Mutating a nanobody against a thiamine-binding protein domain-containing protein

The target is a thiamine-binding protein domain-containing protein, or possibly one domain of it.

Target sequence: MATVTAGFQVLPNGKDVDTDGVIPKIVEVVQNSGLTYHVGPMETVIEGSIDDVFNVIKSAQQVGIDEGASDVLTNIKLHYHKDGVSIKDKLTHVNEGMQGK

Starting nanobody, numbered sequentially and not by an antibody scheme: QVQLVETGGGSVQAGDSLTLSCAASERLYFFAAIGWYRQVPGKEREPVAALRVFTGRTNYADSVEGRFTISRDNAKNTMYLRMSSLKPEDTAVYYCAALRLLSRDESKLYWGQGTQVTVSS

Structure prediction before any mutation:
């Protein structure tokens, strides 16, 4: 199975939701997934099979709902290559034939 | 703190089926893994079945493979052990367990109080 890399951001809405309080719980979900990840200031990047990545993102959305959001907007950037893509490869930018465009 | 509560134990005959339930006080997505262990008096607690929460991958003890199935219902924060073709040697106290990774270097394994399963010949 090819490894994908996804950047995602969960944006919960609702008058009773503490949007800043949701972020640490989402990080805990990502941590418990066992996937390789990077938490950035604007988004979280995860690496895994496409099924595992989407399962994590689905759980992250549910955190927003469980914490009181009426709706959640989730931005997802997914990078797929048939031979796999990793966070490490993106940071080095060294393999022309293996990077997706 | 996480609480795990088992239900569904009881006495049955060899060849019968039984389903155990375990309700968690937290959402299942806070756990890396969930599972079932069992203990016969005088012996150590042994693993029976485990499920990795995000991948759905399962592992079973050789003695129960093909007869037991671990599953979960995320909406109800509940995990299950469906036991079929029960044998007298399956008689034990069954415990549910959940592994929570709290930080990079800190984890905690939570246990239920146990439920008795007795299988008569």
């Amino acid at each position: 199975m090819a490894t994908v890399t996804a950047g995602f951001q969960v944006l919960p809405n609702g008058k009773d939701v503490d949007t800043d309080g949701v972020i640490p719980k989402i990080v805990e979900v990502v941590q418990n997934s066992g996937l390789t990840y990077h938490v950035g200031p604007m988004e979280t990047v995860i690496e895994g099979s496409i099924d595992d990545v989407f399962n994590v993102i689905k759980s992250a959305q549910q955190v927003g709902i469980d914490e009181g959001a009426s709706d959640v907007l989730t931005n997802i950037k997914l990078h797929y290559h048939k031979d796999g893509v990793s966070i490490k490869d993106k940071l080095t930018h060294v393999n022309e034939g293996m990077q997706g465009k | 703190q996480v609480q795990l509560v088992e239900t569904g134990g009881g006495s049955v005959q060899a060849g019968d089926s039984l389903t155990l339930s375990c309700a968690a006080s937290e959402r299942l997505y806070f756990f890396a893994a969930i599972g079932w262990y069992r203990q016969v008096p005088g012996k150590e607690r042994e693993p029976v079945a485990a499920l990795r929460v995000f991948t759905g991958r399962t592992n079973y003890a050789d003695s129960v493979e093909g007869r037991f199935t671990i599953s979960r219902d995320n909406a109800k924060n509940t995990m299950y052990l469906r036991m079929s073709s029960l044998k007298p040697e399956d008689t034990a106290v069954y415990y549910c367990a959940a592994l929570r990774l709290l930080s990079r270097d800190e984890s905690k394994l939570y246990w239920g109080q146990g439920t008795q399963v007795t299988v008569s010949s």

Every structure and every change in binding described here is predicted, not measured.

Step 1. The mutation is arginine 100 to lysine, in the binder's CDR3, and predicted binding improves over the starting design. Both side chains form a salt bridge with target Glu28, so the shorter lysine preserves the charge pairing. Elsewhere, binder Ala32 loses a backbone hydrogen bond to target Asn32, binder Phe54 loses its packing against target Ser59, and binder Glu26 comes near the like charge of target Glu28. These shifts do not explain the gain. The Lys100 design becomes the reference, the best so far, on which further mutations are made and judged.

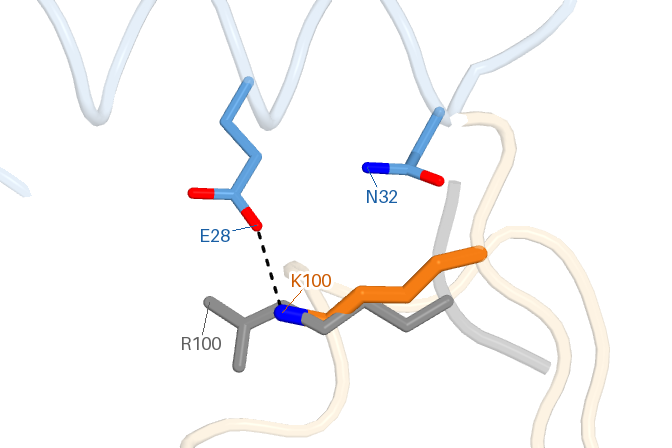
Arginine 100 to lysine, with the old side chain in gray, the new one in orange, and target Glu28 and Asn32 in blue. Here and below, any dashes link polar atoms that lie close in one sampled model; the description keeps to bonds found in a majority of the models.

Step 2. Here alanine 32 to glycine in CDR1, with leucine 101 to lysine in CDR3, keeps predicted binding about steady. Binder Ala32 rests against target Asn32, which glycine only grazes. Binder Lys101 retains the backbone hydrogen bonds to target Gln31 and Asn32, but leans on Gln31 where leucine leaned on Asn32. Neither mutation is kept.

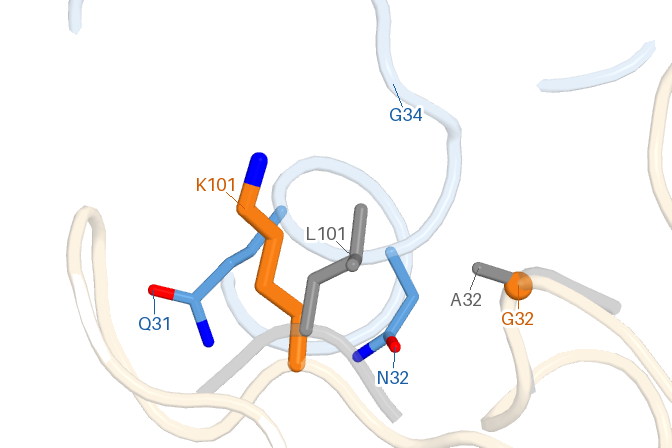
Leucine 101 to lysine and alanine 32 to glycine, with target Gln31, Asn32 and Gly34.

Step 3. Predicted binding after alanine 32 to glycine alone deteriorates sharply. The binder can no longer be placed reliably on the target. Removing the methyl group may cost the packing against target Asn32 and loosen the loop. Since the same glycine is tolerated in step 2, binder Lys101 appears to compensate there. The reference keeps Ala32.

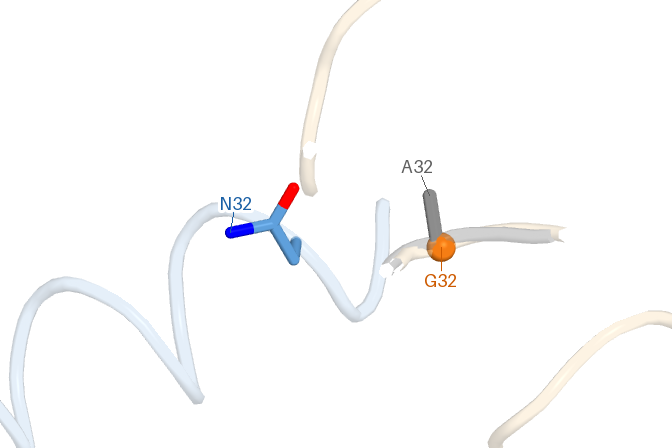
Alanine 32 to glycine, laid onto the earlier design's pose, with target Asn32.

Step 4. Should phenylalanine 30 to arginine in CDR1 and leucine 101 to serine be adopted, the target is expected to be held far more weakly. In the reference, binder Phe30 lies across target Lys25, Glu28 and Val29, and binder Leu101 sits against target Asn32. The variant has no dependable bound structure. Replacing two hydrophobic side chains with polar ones plausibly strips packing from this helix, although their effects cannot be separated. Both mutations are dropped.

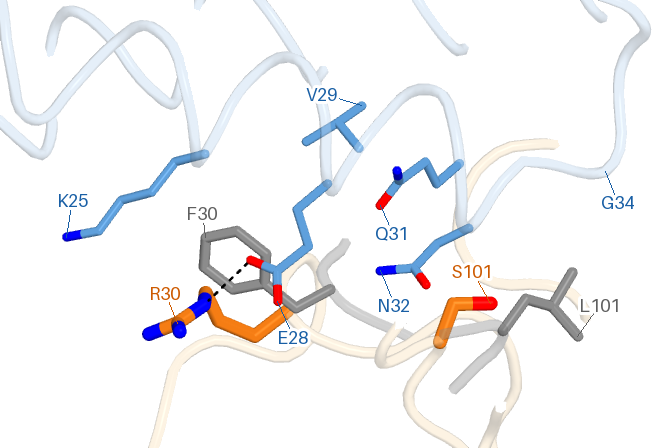
Phenylalanine 30 to arginine and leucine 101 to serine, with target Lys25, Glu28, Val29, Gln31, Asn32 and Gly34.

Step 5. The modelled interface after phenylalanine 54 to asparagine in CDR2, with leucine 101 to lysine, is plausibly much more stable. Binder Phe54 contacts target Val29, Asn32, Ser33 and Val56. Asparagine keeps the Ser33 packing and a backbone hydrogen bond to target Asn55, and adds hydrogen bonds to the backbone of target Asp52 and Val56. An amide can both donate and accept such bonds, which may suit this site better than a ring. Binder Lys101 gives up leucine's packing but keeps the backbone bonds to target Gln31 and Asn32. The credit belongs to the pair, and both enter the reference.

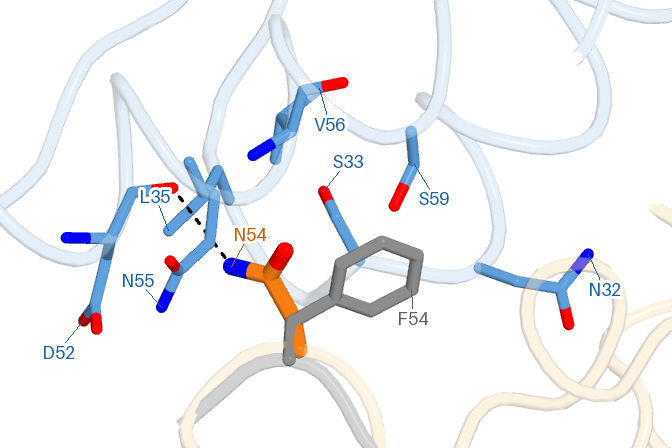
Phenylalanine 54 to asparagine, with target residues including Ser33, Asp52, Asn55 and Val56.

Step 6. The mutation is threonine 55 to serine, in CDR2, and computed binding improves. Threonine only brushes target Asp52, while serine brushes both Asp52 and Asn55 of the target. Such faint contacts explain little, though keeping the hydroxyl without the methyl branch may let the loop settle more easily. Ser55 is carried forward in the binder.

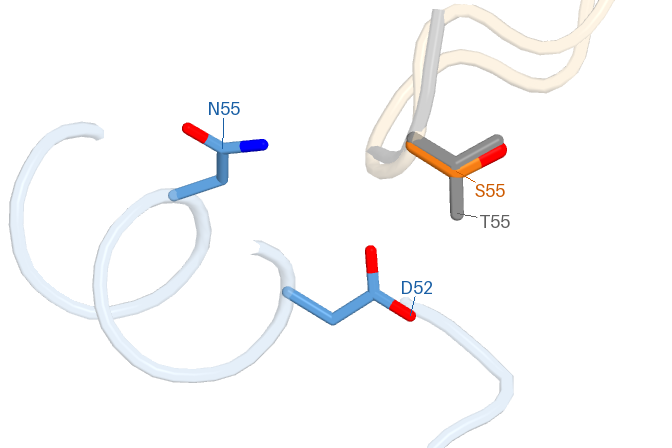
Threonine 55 to serine, with target Asp52 and Asn55.

Step 7. Here leucine 28 to phenylalanine, in CDR1, leaves predicted binding about level. Neither side chain makes a lasting contact with the target, so the larger ring apparently has nothing to engage. The reference is unchanged.

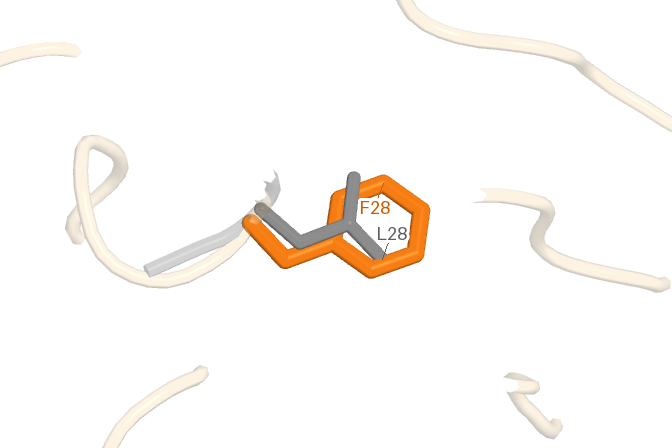
Leucine 28 to phenylalanine, with no target residue close enough to be drawn.

Step 8. Predicted binding after alanine 33 to threonine in CDR1 and leucine 109 to glutamine in CDR3 improves. Neither position touches the target consistently, before or after, so the contacts offer no explanation. An indirect effect on the binder's loops is possible, from either mutation or both. Both join the reference.

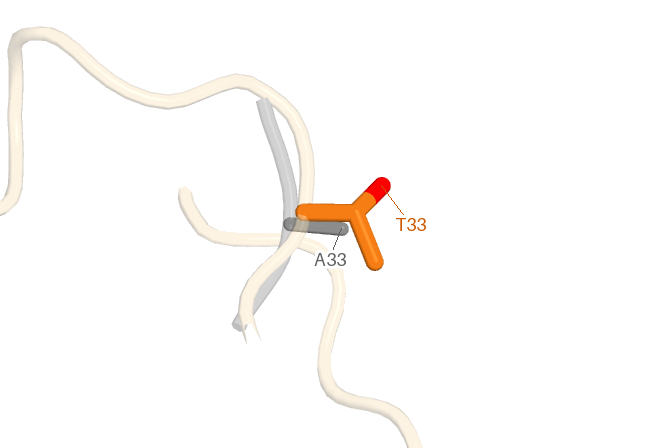
Alanine 33 to threonine, with no target residue near enough to appear.

Step 9. Should asparagine 54 to threonine and lysine 100 to aspartate be adopted, the predicted hold on the target is far weaker. No reliable binding arrangement emerges. Aspartate would face target Glu28 with a like charge in place of a salt bridge, and threonine lacks the amide that probably bonds to the backbone of target Asp52 and Val56. Either could be responsible, and neither is kept.

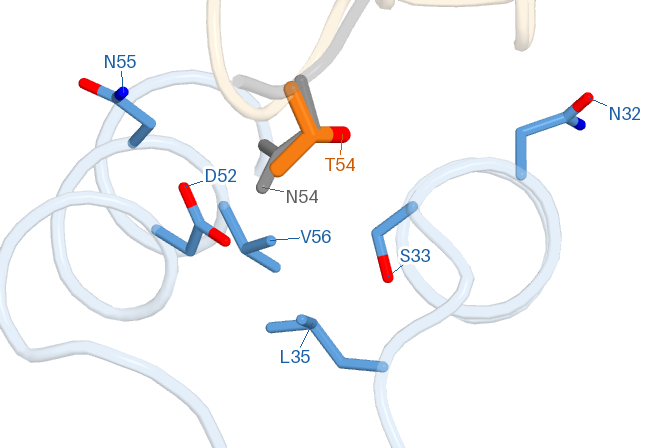
Asparagine 54 to threonine, with target residues including Ser33, Asp52, Asn55 and Val56.

Step 10. The modelled interface after phenylalanine 31 to tryptophan and alanine 32 to arginine, both in CDR1, is plausibly as stable as before. Either ring at binder position 31 only skims target Asn32, and arginine rests against that residue as alanine does. The added bulk seems to be accommodated without finding a new partner. The reference stands.

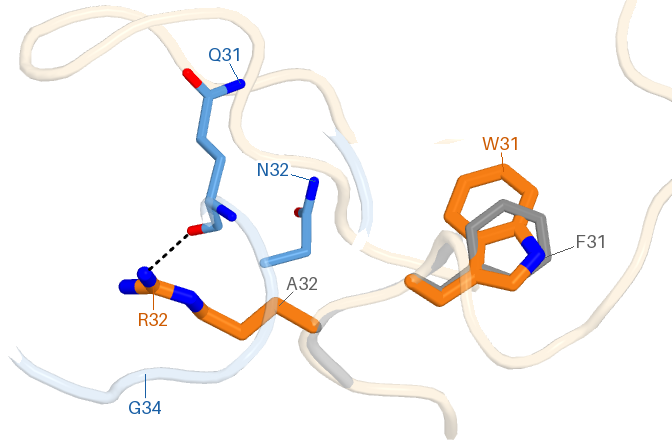
Alanine 32 to arginine and phenylalanine 31 to tryptophan, with target Gln31, Asn32 and Gly34.

Step 11. The mutation is arginine 27 to isoleucine, in CDR1, and predicted binding worsens greatly. Binder Arg27 lies against target Asp66 and forms a salt bridge with it. Isoleucine has neither the charge nor the reach, and the binder's placement becomes uncertain. Because this mutation is made alone, it points to the salt bridge as an anchor. Arg27 stays.

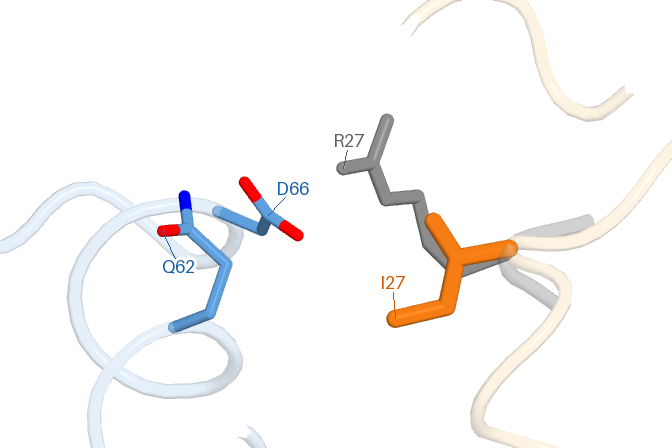
Arginine 27 to isoleucine, laid onto the earlier design's pose, with target Gln62 and Asp66.

Step 12. Here asparagine 54 to aspartate, with leucine 102 to arginine in CDR3, lowers computed binding steeply. Aspartate keeps the backbone bond to target Asn55 but loses the contacts with target Ser33, Asp52 and Val56, perhaps because its carboxylate cannot donate hydrogen bonds and is repelled by Asp52. Binder Arg102 trades a backbone bond to target Gln31 for glancing contacts with target Glu28, Gln31, Asn32 and Tyr37. Binder Ala32 also loses its packing against target Asn32. With losses at both mutated sites, neither can be blamed alone, and the pair is discarded.

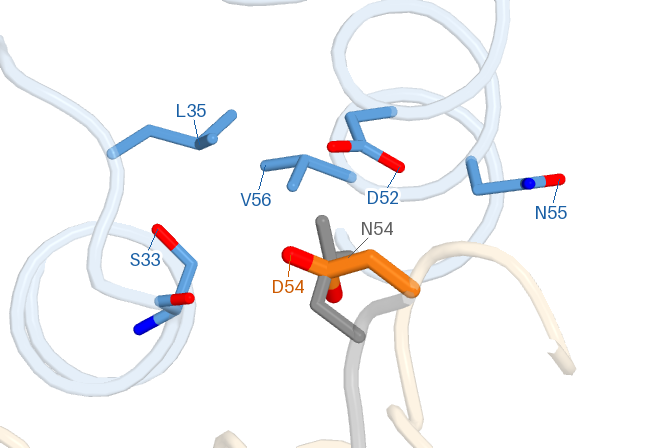
Asparagine 54 to aspartate, with target Ser33, Leu35, Asp52, Asn55 and Val56.

Step 13. Predicted binding after asparagine 54 to tyrosine, with serine 103 to threonine in CDR3, deteriorates greatly. Tyrosine spreads over target Val29, Asn32, Ser33, Val56 and Ser59, but forfeits the hydrogen bonds to the backbone of target Asp52 and Val56. Binder position 103 loses a faint contact with target Gln31. Broader packing seems a poor substitute for those bonds, though the threonine may share the blame. The reference is retained.

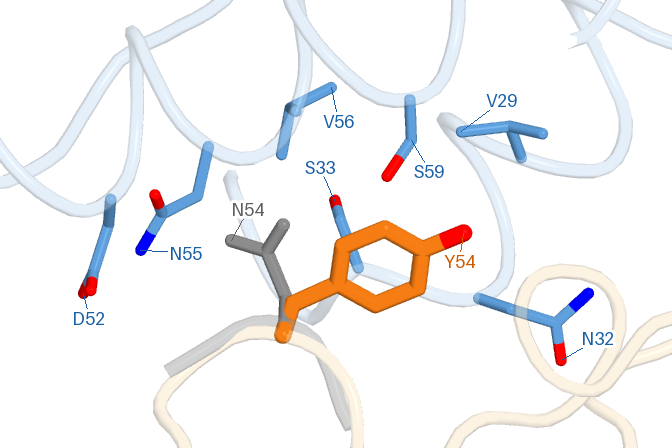
Asparagine 54 to tyrosine, with target Val29, Asn32, Ser33, Asp52, Asn55, Val56 and Ser59.

Step 14. Should lysine 100 to tyrosine be adopted, the target is expected to be bound much more weakly. Tyrosine lies against target Glu28 and hydrogen bonds to it, but the salt bridge is gone. Binder Glu26 is no longer close to that glutamate, yet any relief from repulsion is evidently too small. The site appears to need a positive charge, and the binder keeps Lys100.

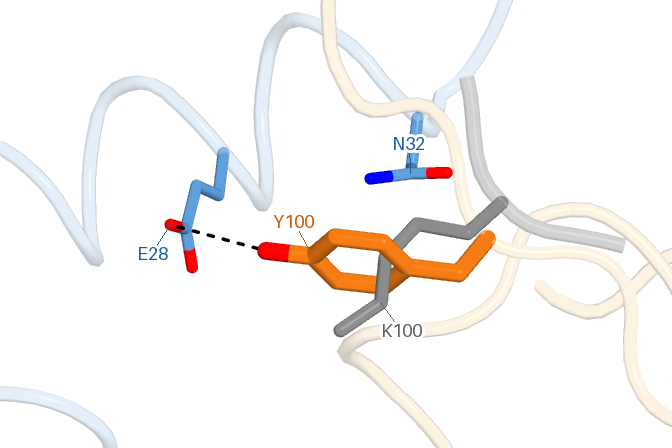
Lysine 100 to tyrosine, with target Glu28 and Asn32.

Step 15. The modelled interface after serine 55 to threonine is plausibly less stable. This reverses step 6: the light touch on target Asn55 disappears and that on target Asp52 remains. The two steps agree in favoring the unbranched side chain, and serine stays.

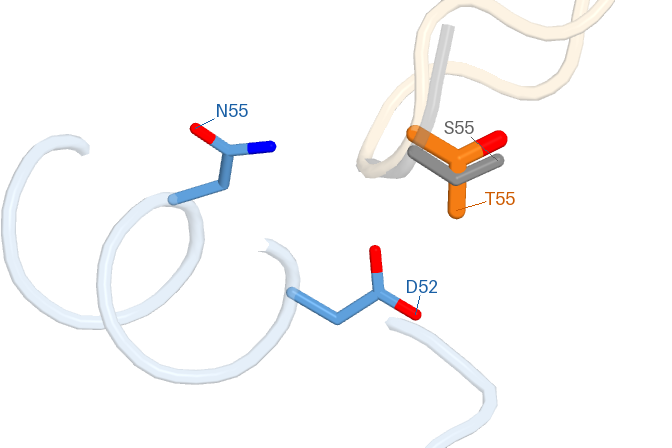
Serine 55 to threonine, with target Asp52 and Asn55.

Step 16. The mutations are asparagine 54 to phenylalanine and lysine 101 to leucine, and predicted binding worsens sharply. Undoing step 5 restores the ring's packing against target Val29, Asn32 and Val56, and leucine's against target Asn32, while removing the bonds to the backbone of target Asp52 and Val56. The polar pair again seems worth more than the extra packing, and it remains in the reference.

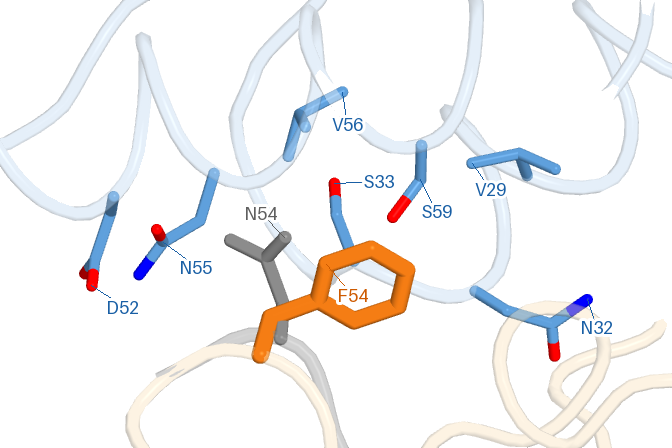
Asparagine 54 to phenylalanine, with target Val29, Asn32, Ser33, Asp52, Asn55, Val56 and Ser59.

Step 17. Here phenylalanine 30 to tryptophan, with lysine 100 to leucine, lowers predicted binding severely. The variant finds no trustworthy position on the target. Leucine cannot form the salt bridge with target Glu28, which step 14 suggests is damaging enough by itself. Whether tryptophan could fit against target Lys25, Glu28 and Val29 therefore remains open. Neither mutation is adopted.

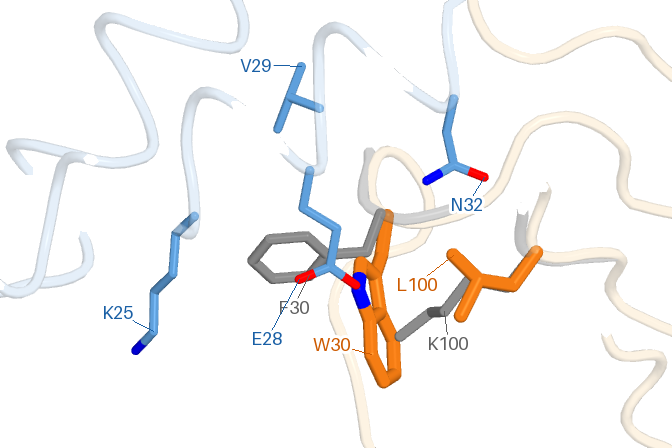
Phenylalanine 30 to tryptophan and lysine 100 to leucine, laid onto the earlier design's pose, with target Lys25, Glu28, Val29 and Asn32.

Step 18. Computed binding after serine 55 to histidine deteriorates. Histidine presses against target Asp52, whereas serine only grazes target Asp52 and Asn55. Closer contact need not help: as with threonine, the larger side chain may disturb the fit beside binder Asn54. The reference keeps serine.

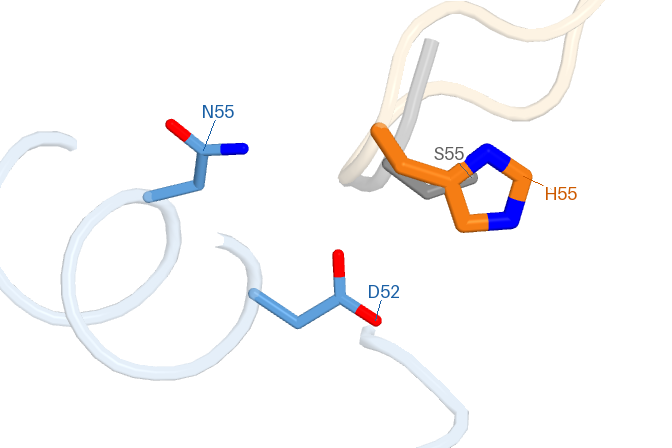
Serine 55 to histidine, with target Asp52 and Asn55.

Step 19. Should alanine 32 to phenylalanine and lysine 100 to glutamine be adopted, the target is predicted to be held far more loosely. The bound arrangement is too uncertain to interpret. Neutral glutamine cannot replace the salt bridge to target Glu28, and a rigid ring might crowd target Asn32, although the flexible arginine is tolerated there in step 10. The effects are not separated, and both mutations are rejected.

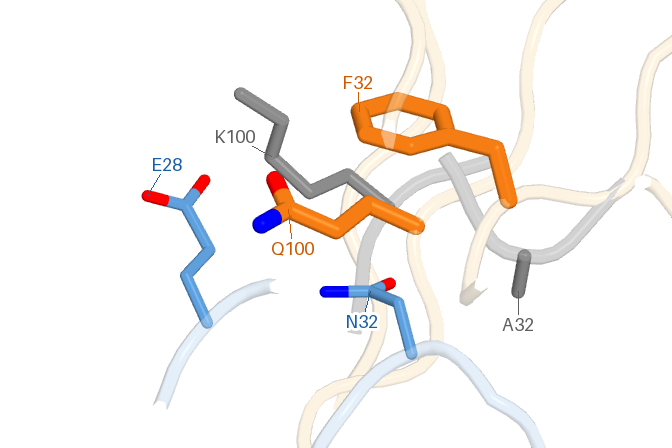
Lysine 100 to glutamine and alanine 32 to phenylalanine, laid onto the earlier design's pose, with target Glu28 and Asn32.

The best design overall is the reference reached at step 8, which differs from the start by Thr33, Asn54, Ser55, Lys100, Lys101 and Gln109. It is predicted to bind far better than the starting nanobody, and its interface is modelled with confidence.

Final sequence: QVQLVETGGGSVQAGDSLTLSCAASERLYFFATIGWYRQVPGKEREPVAALRVNSGRTNYADSVEGRFTISRDNAKNTMYLRMSSLKPEDTAVYYCAALKKLSRDESKQYWGQGTQVTVSS

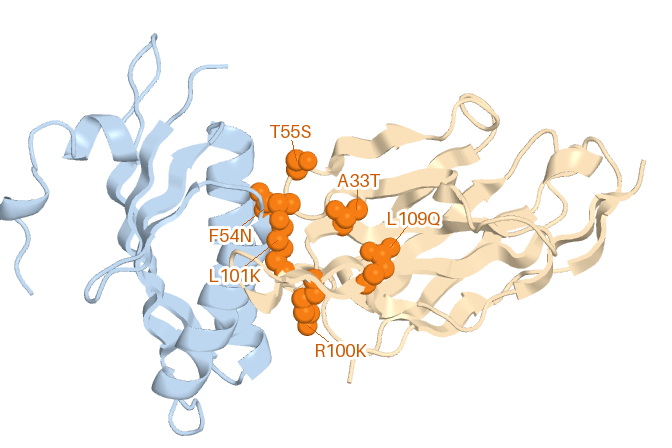
The whole final complex, with the target in pale blue, the binder in pale orange, and side chains that differ from the start as orange spheres.

Against this largely helical site, the predictions favor two positive anchors on the binder: arginine at position 27 for target Asp66, and lysine, in preference to arginine, at position 100 for target Glu28. Aromatic residues in CDR1 supply much of the packing. Binder Phe30 covers target Lys25, Glu28 and Val29, though it is never mutated alone. Binder Tyr29, never mutated at all, lies against target Val29, Ser59, Gln62 and Val63 and hydrogen bonds to target Asp66.

In CDR2, the predictions favor asparagine at position 54, bonding to the backbone of target Asp52 and Val56, with a small serine beside it at 55. The asparagine's advantage is seen together with lysine at binder position 101, where the CDR3 backbone bonds to target Gln31 and Asn32. Binder Thr33 and Gln109 are favored as a pair despite making no steady contact.

The predictions argue against removing the binder's positive charge at 27 or 100, enlarging the side chain at 55, and placing glycine at 32 without lysine at 101. On the less direct evidence of paired mutations, they also disfavor arginine at 30 and an aromatic ring, aspartate or threonine at 54.